# Fitting a nanobody around a tryptophan on an AraC/XylS-type protein

A tryptophan sits in a loop of this target, offering a binder a broad, flat ring to pack against. It belongs to an HTH AraC/XylS-type domain-containing protein from Gammaproteobacteria, and the binder was a 125-residue nanobody. Every structure here was computed, and every verdict on binding came from a prediction, not an experiment.

Target sequence: MNQYDTILALLGWIESNLTKRLTIERVSDKSGYTKFHLQRMFKSVTGRSICAYIRGRQLSMAAMELRMTKRPIIDIAAAWHFDSQQSFTRAFKKQFGYTPARYRKSDDWELEGMEIPLYLVSVDVAACISK

Starting nanobody: QVQLVETGGGLVQTGGSLRLSCKASGRTSSIFLMGWFRQAPGKERDFVAKISSDDDSITYADSVKGRFTISRDNASNMVYLLMNNLKPEDTAVYYCAAQSPLYYGGIPSGIAKYWGQGTQVTVSS

Folding the sequences together gives this model.
Amino acid sequence: MNQYDTILALLGWIESNLTKRLTIERVSDKSGYTKFHLQRMFKSVTGRSICAYIRGRQLSMAAMELRMTKRPIIDIAAAWHFDSQQSFTRAFKKQFGYTPARYRKSDDWELEGMEIPLYLVSVDVAACISK
Amino acid sequence: QVQLVETGGGLVQTGGSLRLSCKASGRTSSIFLMGWFRQAPGKERDFVAKISSDDDSITYADSVKGRFTISRDNASNMVYLLMNNLKPEDTAVYYCAAQSPLYYGGIPSGIAKYWGQGTQVTVSS
């Protein structure tokens, strides 16, 4: 299996396991590659670090919960394995430009920051993302 | 997909009233938020009011609070905007809007945003 097919399979597995604590160790074990080799390969194919990708996807799922439910922000942060609401708020604001509370209440319907699963992207778009 | 059609716009005198209606059709069961926006000539689209589909939580823009009332009828997939004590500055094209989950391959991946065609409201002095 070539690097591209390996990373596509891994993206599918990551998506199915987003609710878990996904450390680089755990993803490395699943892939069968060392952490160093996996990180190089993932970035070569996708153009992104594996940890940044996982966090981006988790924060996007949290953003959907914020808009669609009234679940307390502290509970959303805990469900996505943030150590505190403060660390969740910082990471969320970096990706979406708004705190979780402001994002939930926003009257702006053109908000950005959603990141879609990469394995759903066409081969041409995936190639543009890598390198 | 979701289609939104506004009706009820028109010409009205200052101090008058109008009721706008918005009919949602298509995959309406996933809509979690509906609202009204307006756009005056040469200006950006402004928020007016929104209503949540699950608990009827309502938010108004400060400029319309106390004069406008948003409501909905789930059975008919209708959302209304009752506009009382209309002022010339309320003159705009009024748009119905909705949000639902956006799915790719059955996976929730974002928020879909739908807009109606707009209905003109003109308030004469």

Residues are numbered sequentially along each chain, not by an antibody scheme. The tryptophan is the target's W109, and at the start it was surrounded by the nanobody's L33, F37, A97, Q99 and K113. CDR3 also stretched across the target's M64, M68, I116, P117 and L120, while CDR2 formed salt bridges with the target's K70 and D107. A script chose the mutations, each time working from the running best.

## M34→T

M34→T was predicted to bind far worse than the starting design. M34, in CDR1, had only grazed the target's W109, and with threonine the model found no reliable pose. So faint a contact does not explain so large a drop.

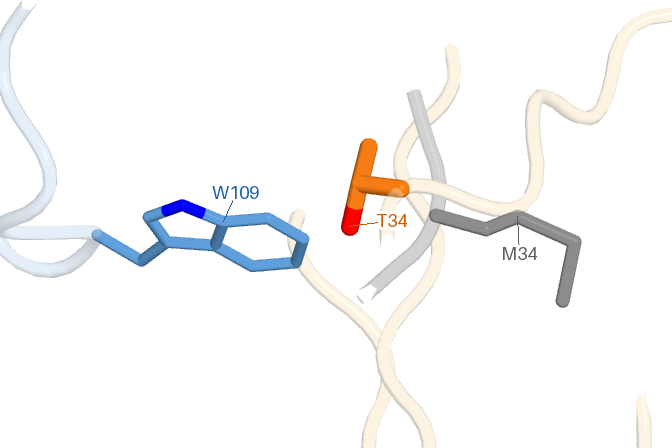
M34→T laid onto the earlier pose beside the target's W109, with the old side chain gray, the new one orange and the target blue. In every panel, a dashed line is a polar contact in that particular model; some don't hold up in repeat predictions, and the text doesn't count them.

## S57→R

S57→R left the prediction about where it was. In CDR2, serine had brushed the target's K70, and arginine reached R67, T69 and K70 just as lightly, with no opposite charge among them. Elsewhere, small gains and losses may have canceled. The starting design stayed.

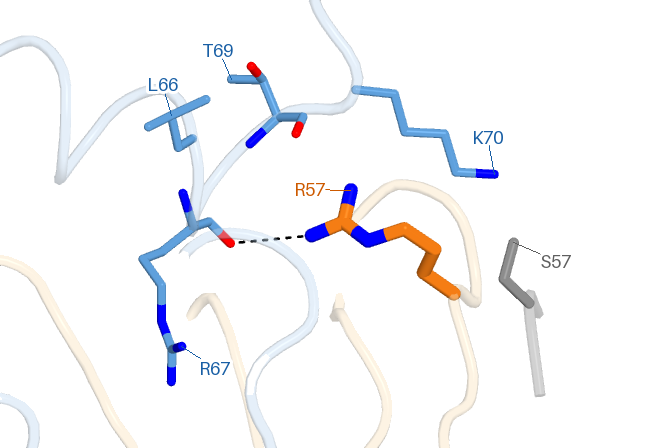
S57→R near the target's R67, T69 and K70.

## T59→G

T59→G was computed to be roughly neutral and was not kept. This CDR2 threonine had made marginal contact with the target's D107, and glycine made no steady contact at all. The nanobody's S109 picked up hydrogen bonds to the target's E15 and R57, with no net benefit.

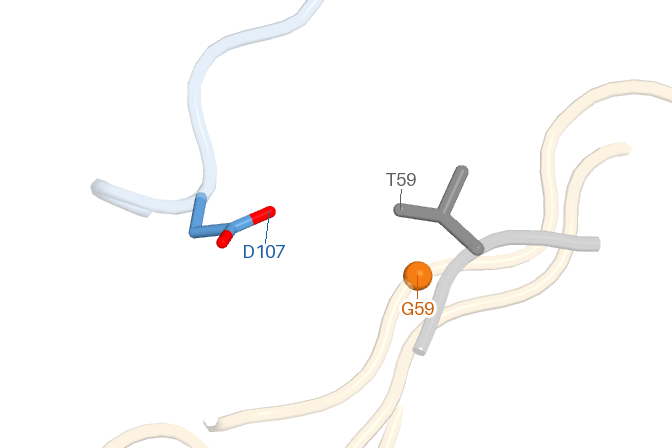
T59→G beside the target's D107.

## I107→W

I107→W came out far behind in the prediction. The CDR3 isoleucine had rested against the target's E15, and the mutant could not be placed with confidence. Tryptophan's rigid double ring may have been too bulky to lie against that helix.

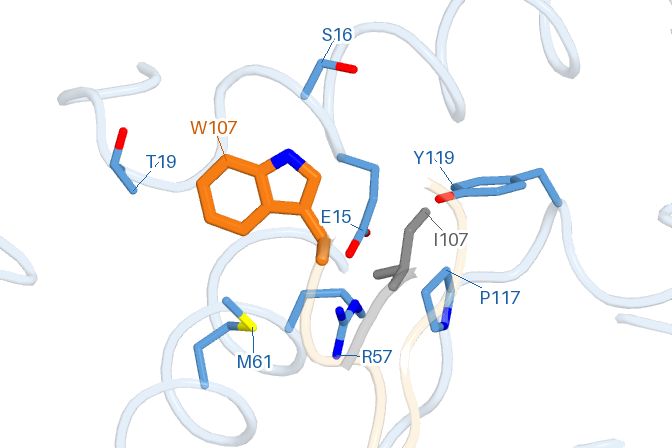
I107→W among the target's E15, R57, M61 and P117.

## D56→S + S57→R

By the model, D56→S + S57→R was about as likely to bind as the starting design, which remained the running best. D56 had no steady partner, and serine there skimmed the target's K70. The new arginine lay near the target's R104, a like charge, and the nanobody's D55 lost its salt bridge to K70. A new bridge from the nanobody's K113 to the target's E110 may have compensated.

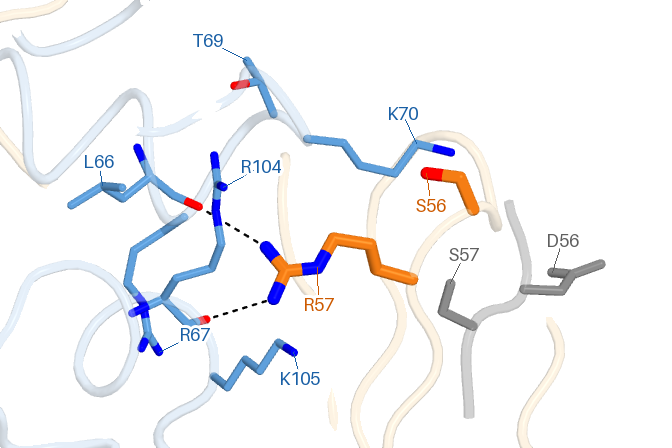
D56→S + S57→R near the target's R67, K70 and R104.

## A97→I + P108→E

A97→I + P108→E was computed to be strongly unfavorable, with no dependable pose. Within CDR3, A97 had packed against the target's W109 and P108 against its M64. Isoleucine could have crowded the ring, or glutamate could have pushed a charge onto a greasy surface; this mutant could not separate the two.

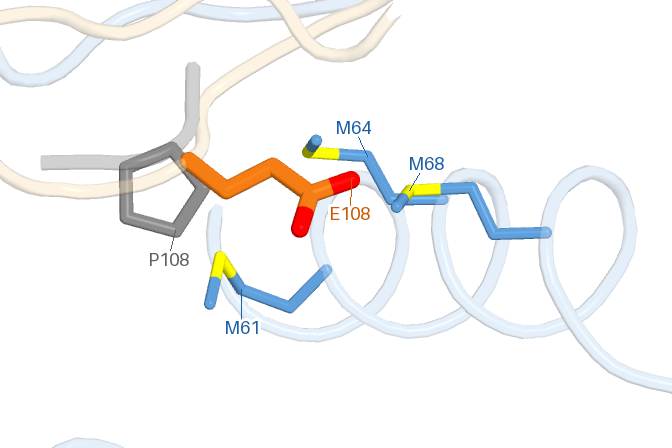
P108→E laid onto the earlier pose beside the target's M61, M64 and M68.

## L33→F + Y104→V + P108→V

L33→F + Y104→V + P108→V was predicted to bind worse, and its placement was uncertain. L33 in CDR1 had met the target's W109, while in CDR3, Y104 had covered I116 and L120, and P108 had met M64. The replacements were all hydrophobic, so shape may have been the trouble: a larger residue by the ring, a shorter one at 104, or a loop without its proline.

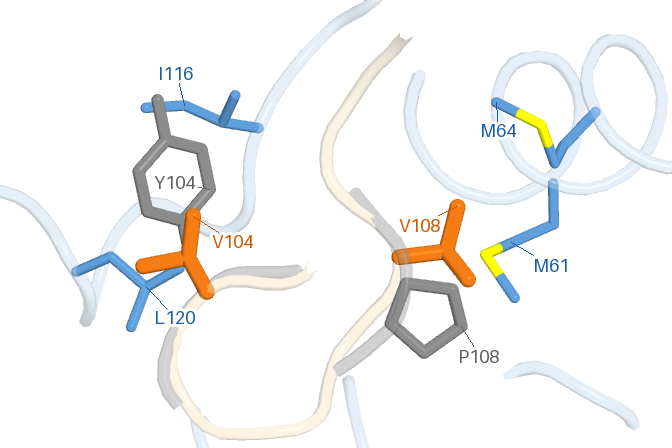
Y104→V and P108→V by the target's M61, M64, I116 and L120.

## S109→V

S109→V came out ahead in the prediction and became the running best. This CDR3 position packed against the target's P117 both before and after. With the partner unchanged, the gain probably came from chemistry: valine replaced a hydroxyl with nonpolar bulk, a better match for proline's ring and the hydrophobic residues around it.

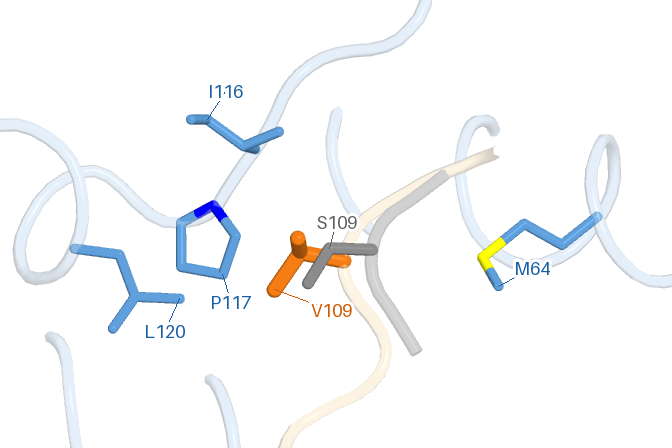
S109→V beside the target's I116, P117 and L120.

## M34→T + K113→A

M34→T + K113→A was computed to be favorable, and both mutations were carried forward. K113 in CDR3 had lain against the target's W109 and hydrogen-bonded to the backbone of L111. Alanine kept only a glancing touch on W109, and T34 touched it as faintly as methionine had. Elsewhere, the backbone of the nanobody's P108 gained a hydrogen bond to the target's R57, and its K50 no longer sat near the target's positive R67.

Those shifts may have helped, but neither mutation can take the credit. M34→T had fared very poorly alone on the starting design, so its effect apparently depended on the surrounding sequence.

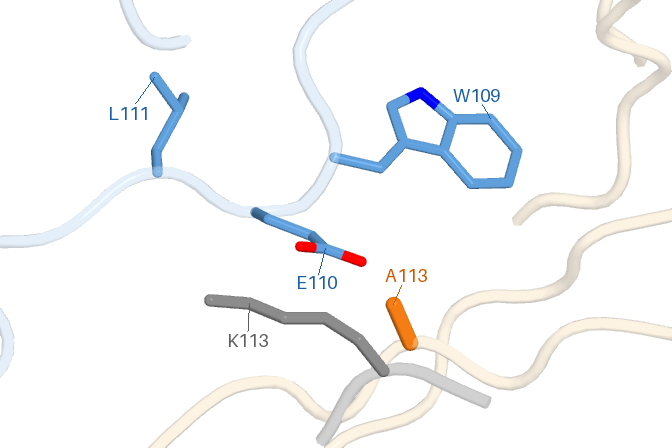
K113→A next to the target's W109, E110 and L111.

## V109→Y

The model made V109→Y much less likely to bind. In the running best, valine packed against the target's I116; tyrosine reached I116, P117 and L120. But the pose shifted, and the hydrogen bond from the nanobody's P108 to the target's R57 disappeared. The ring probably needed more room than the patch offered, gaining contact at the expense of overall fit.

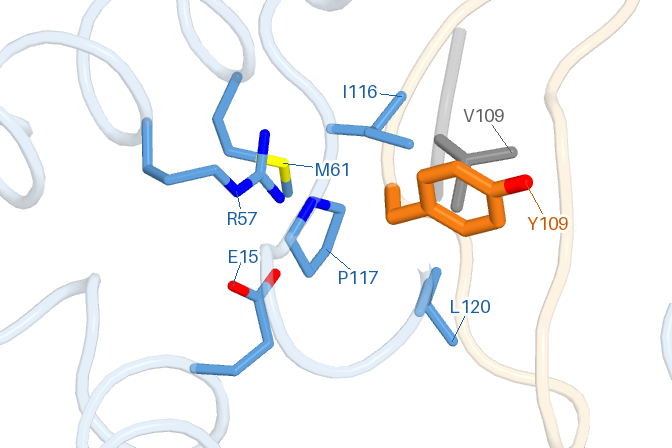
V109→Y among the target's R57, I116, P117 and L120.

## L33→I + A97→L + A98→G

L33→I + A97→L + A98→G fell well behind in the prediction and yielded no convincing pose. The nanobody's L33 and A97 had both pressed on the target's W109, with A98 just touching it. Changing their shapes together may have spoiled the ring's seat. This was the second mutant to enlarge A97 and do badly, though neither tested that change alone.

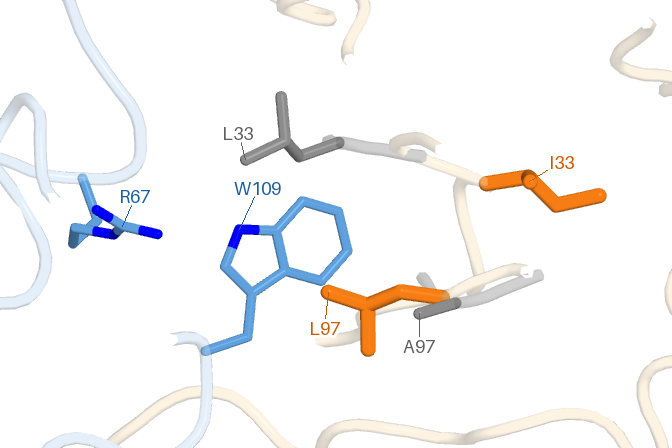
L33→I and A97→L laid onto the earlier pose near the target's R67 and W109.

## S57→D + Q99→L + V109→L

S57→D + Q99→L + V109→L was predicted to bind better and took over as the running best. Aspartate turned serine's faint contact with the target's K70 into a salt bridge. In CDR3, L99 gave up glutamine's hydrogen bond to the target's R67 but kept its packing on W109, now with a wholly nonpolar side chain. The nanobody's L109 spanned I116 and P117, where valine had packed on I116. Each change made chemical sense, but their separate contributions were unknown.

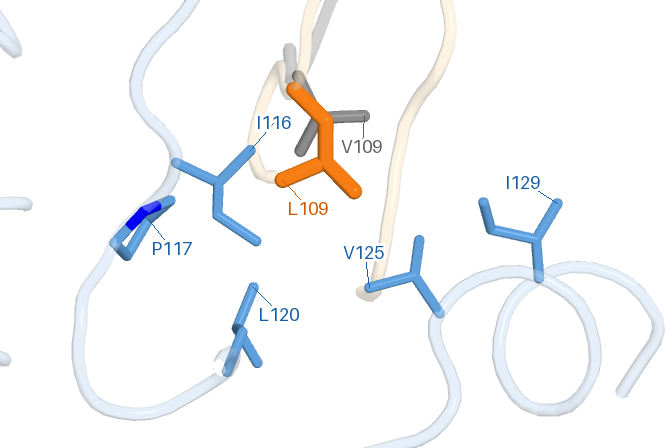
V109→L against the target's I116, P117 and L120.

## A98→F + I107→W + P108→L

For A98→F + I107→W + P108→L, the computed effect was heavily unfavorable. F98, like alanine, hardly met the target's W109. Tryptophan at 107 kept isoleucine's contact with the target's E15 but lost P117. Leucine at 108 still packed on M61 and M64, without proline's backbone hydrogen bond to the target's R57. Since I107→W had already done badly alone, it was a reasonable suspect.

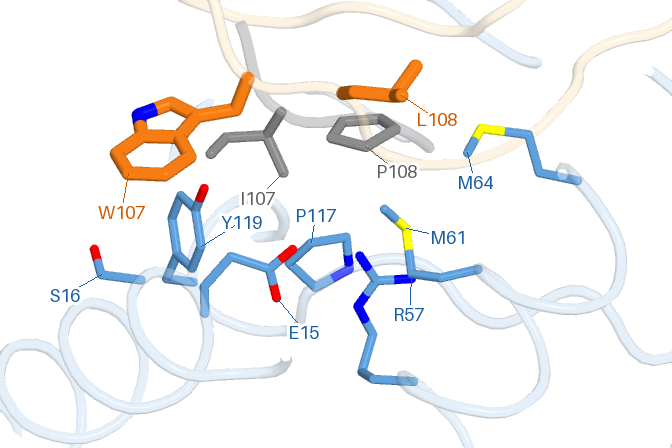
I107→W and P108→L near the target's E15, R57, M61, M64 and P117.

## F32→K + L99→R

F32→K + L99→R was far less likely to bind, by the model, which settled on no trustworthy pose. F32 in CDR1 had packed against the target's R67 and M68, and L99 against W109. Both nonpolar side chains became positive ones close to the target's R67, so repulsion and lost packing were each plausible causes.

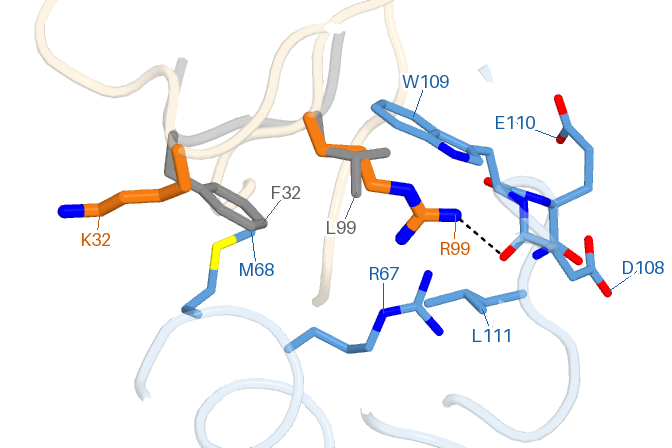
F32→K + L99→R near the target's R67, M68 and W109.

## L99→Y

L99→Y was predicted to bind much worse. Leucine had fitted against the target's W109, whereas tyrosine left the pose undetermined. Aromatic rings often pair well, but this space had held the smaller, more flexible glutamine and leucine, and probably could not take a rigid ring.

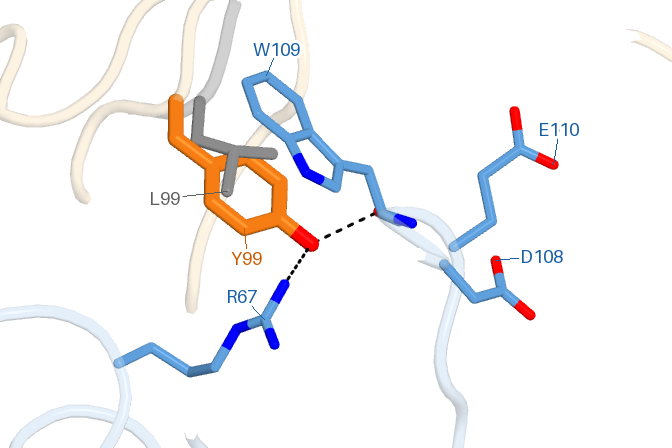
L99→Y beside the target's R67, W109 and E110.

## The best design

The overall best carried M34→T + S57→D + Q99→L + S109→L + K113→A. It was predicted to bind far better than the starting nanobody, with a confidently modelled interface.

Final sequence: QVQLVETGGGLVQTGGSLRLSCKASGRTSSIFLTGWFRQAPGKERDFVAKISSDDDDITYADSVKGRFTISRDNASNMVYLLMNNLKPEDTAVYYCAALSPLYYGGIPLGIAAYWGQGTQVTVSS

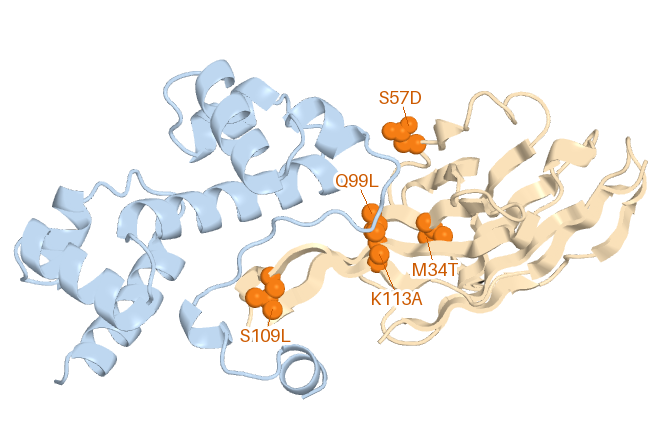
The final complex, with the target pale blue, the nanobody pale orange and the side chains that differ from the start as orange spheres.

## What this target wants

The predictions favored a snug, largely nonpolar seat for the target's W109, made by the nanobody's L33, F37, K50, A97 and L99. Beside it, F32 and P101 covered the target's M68.

They also favored medium-sized aliphatic residues along CDR3: valine or leucine at 109 against the target's I116 and P117, I107 against E15 and P117, and I111 against M64 and R67. P108 packed on M61 and M64 while its backbone bonded to R57, and Y104 covered L120 and C128. In CDR2, the best design paired D55 and D57 with the target's K70, although arginine at 57 and glycine at 59 were tolerated.

The clearest thing to avoid, by the model, was a large aromatic at nanobody position 99, 107 or 109, each very costly on its own. Enlarging A97, replacing P108 and putting positive charges at 32 and 99 also looked unfavorable, but were only tested in combination.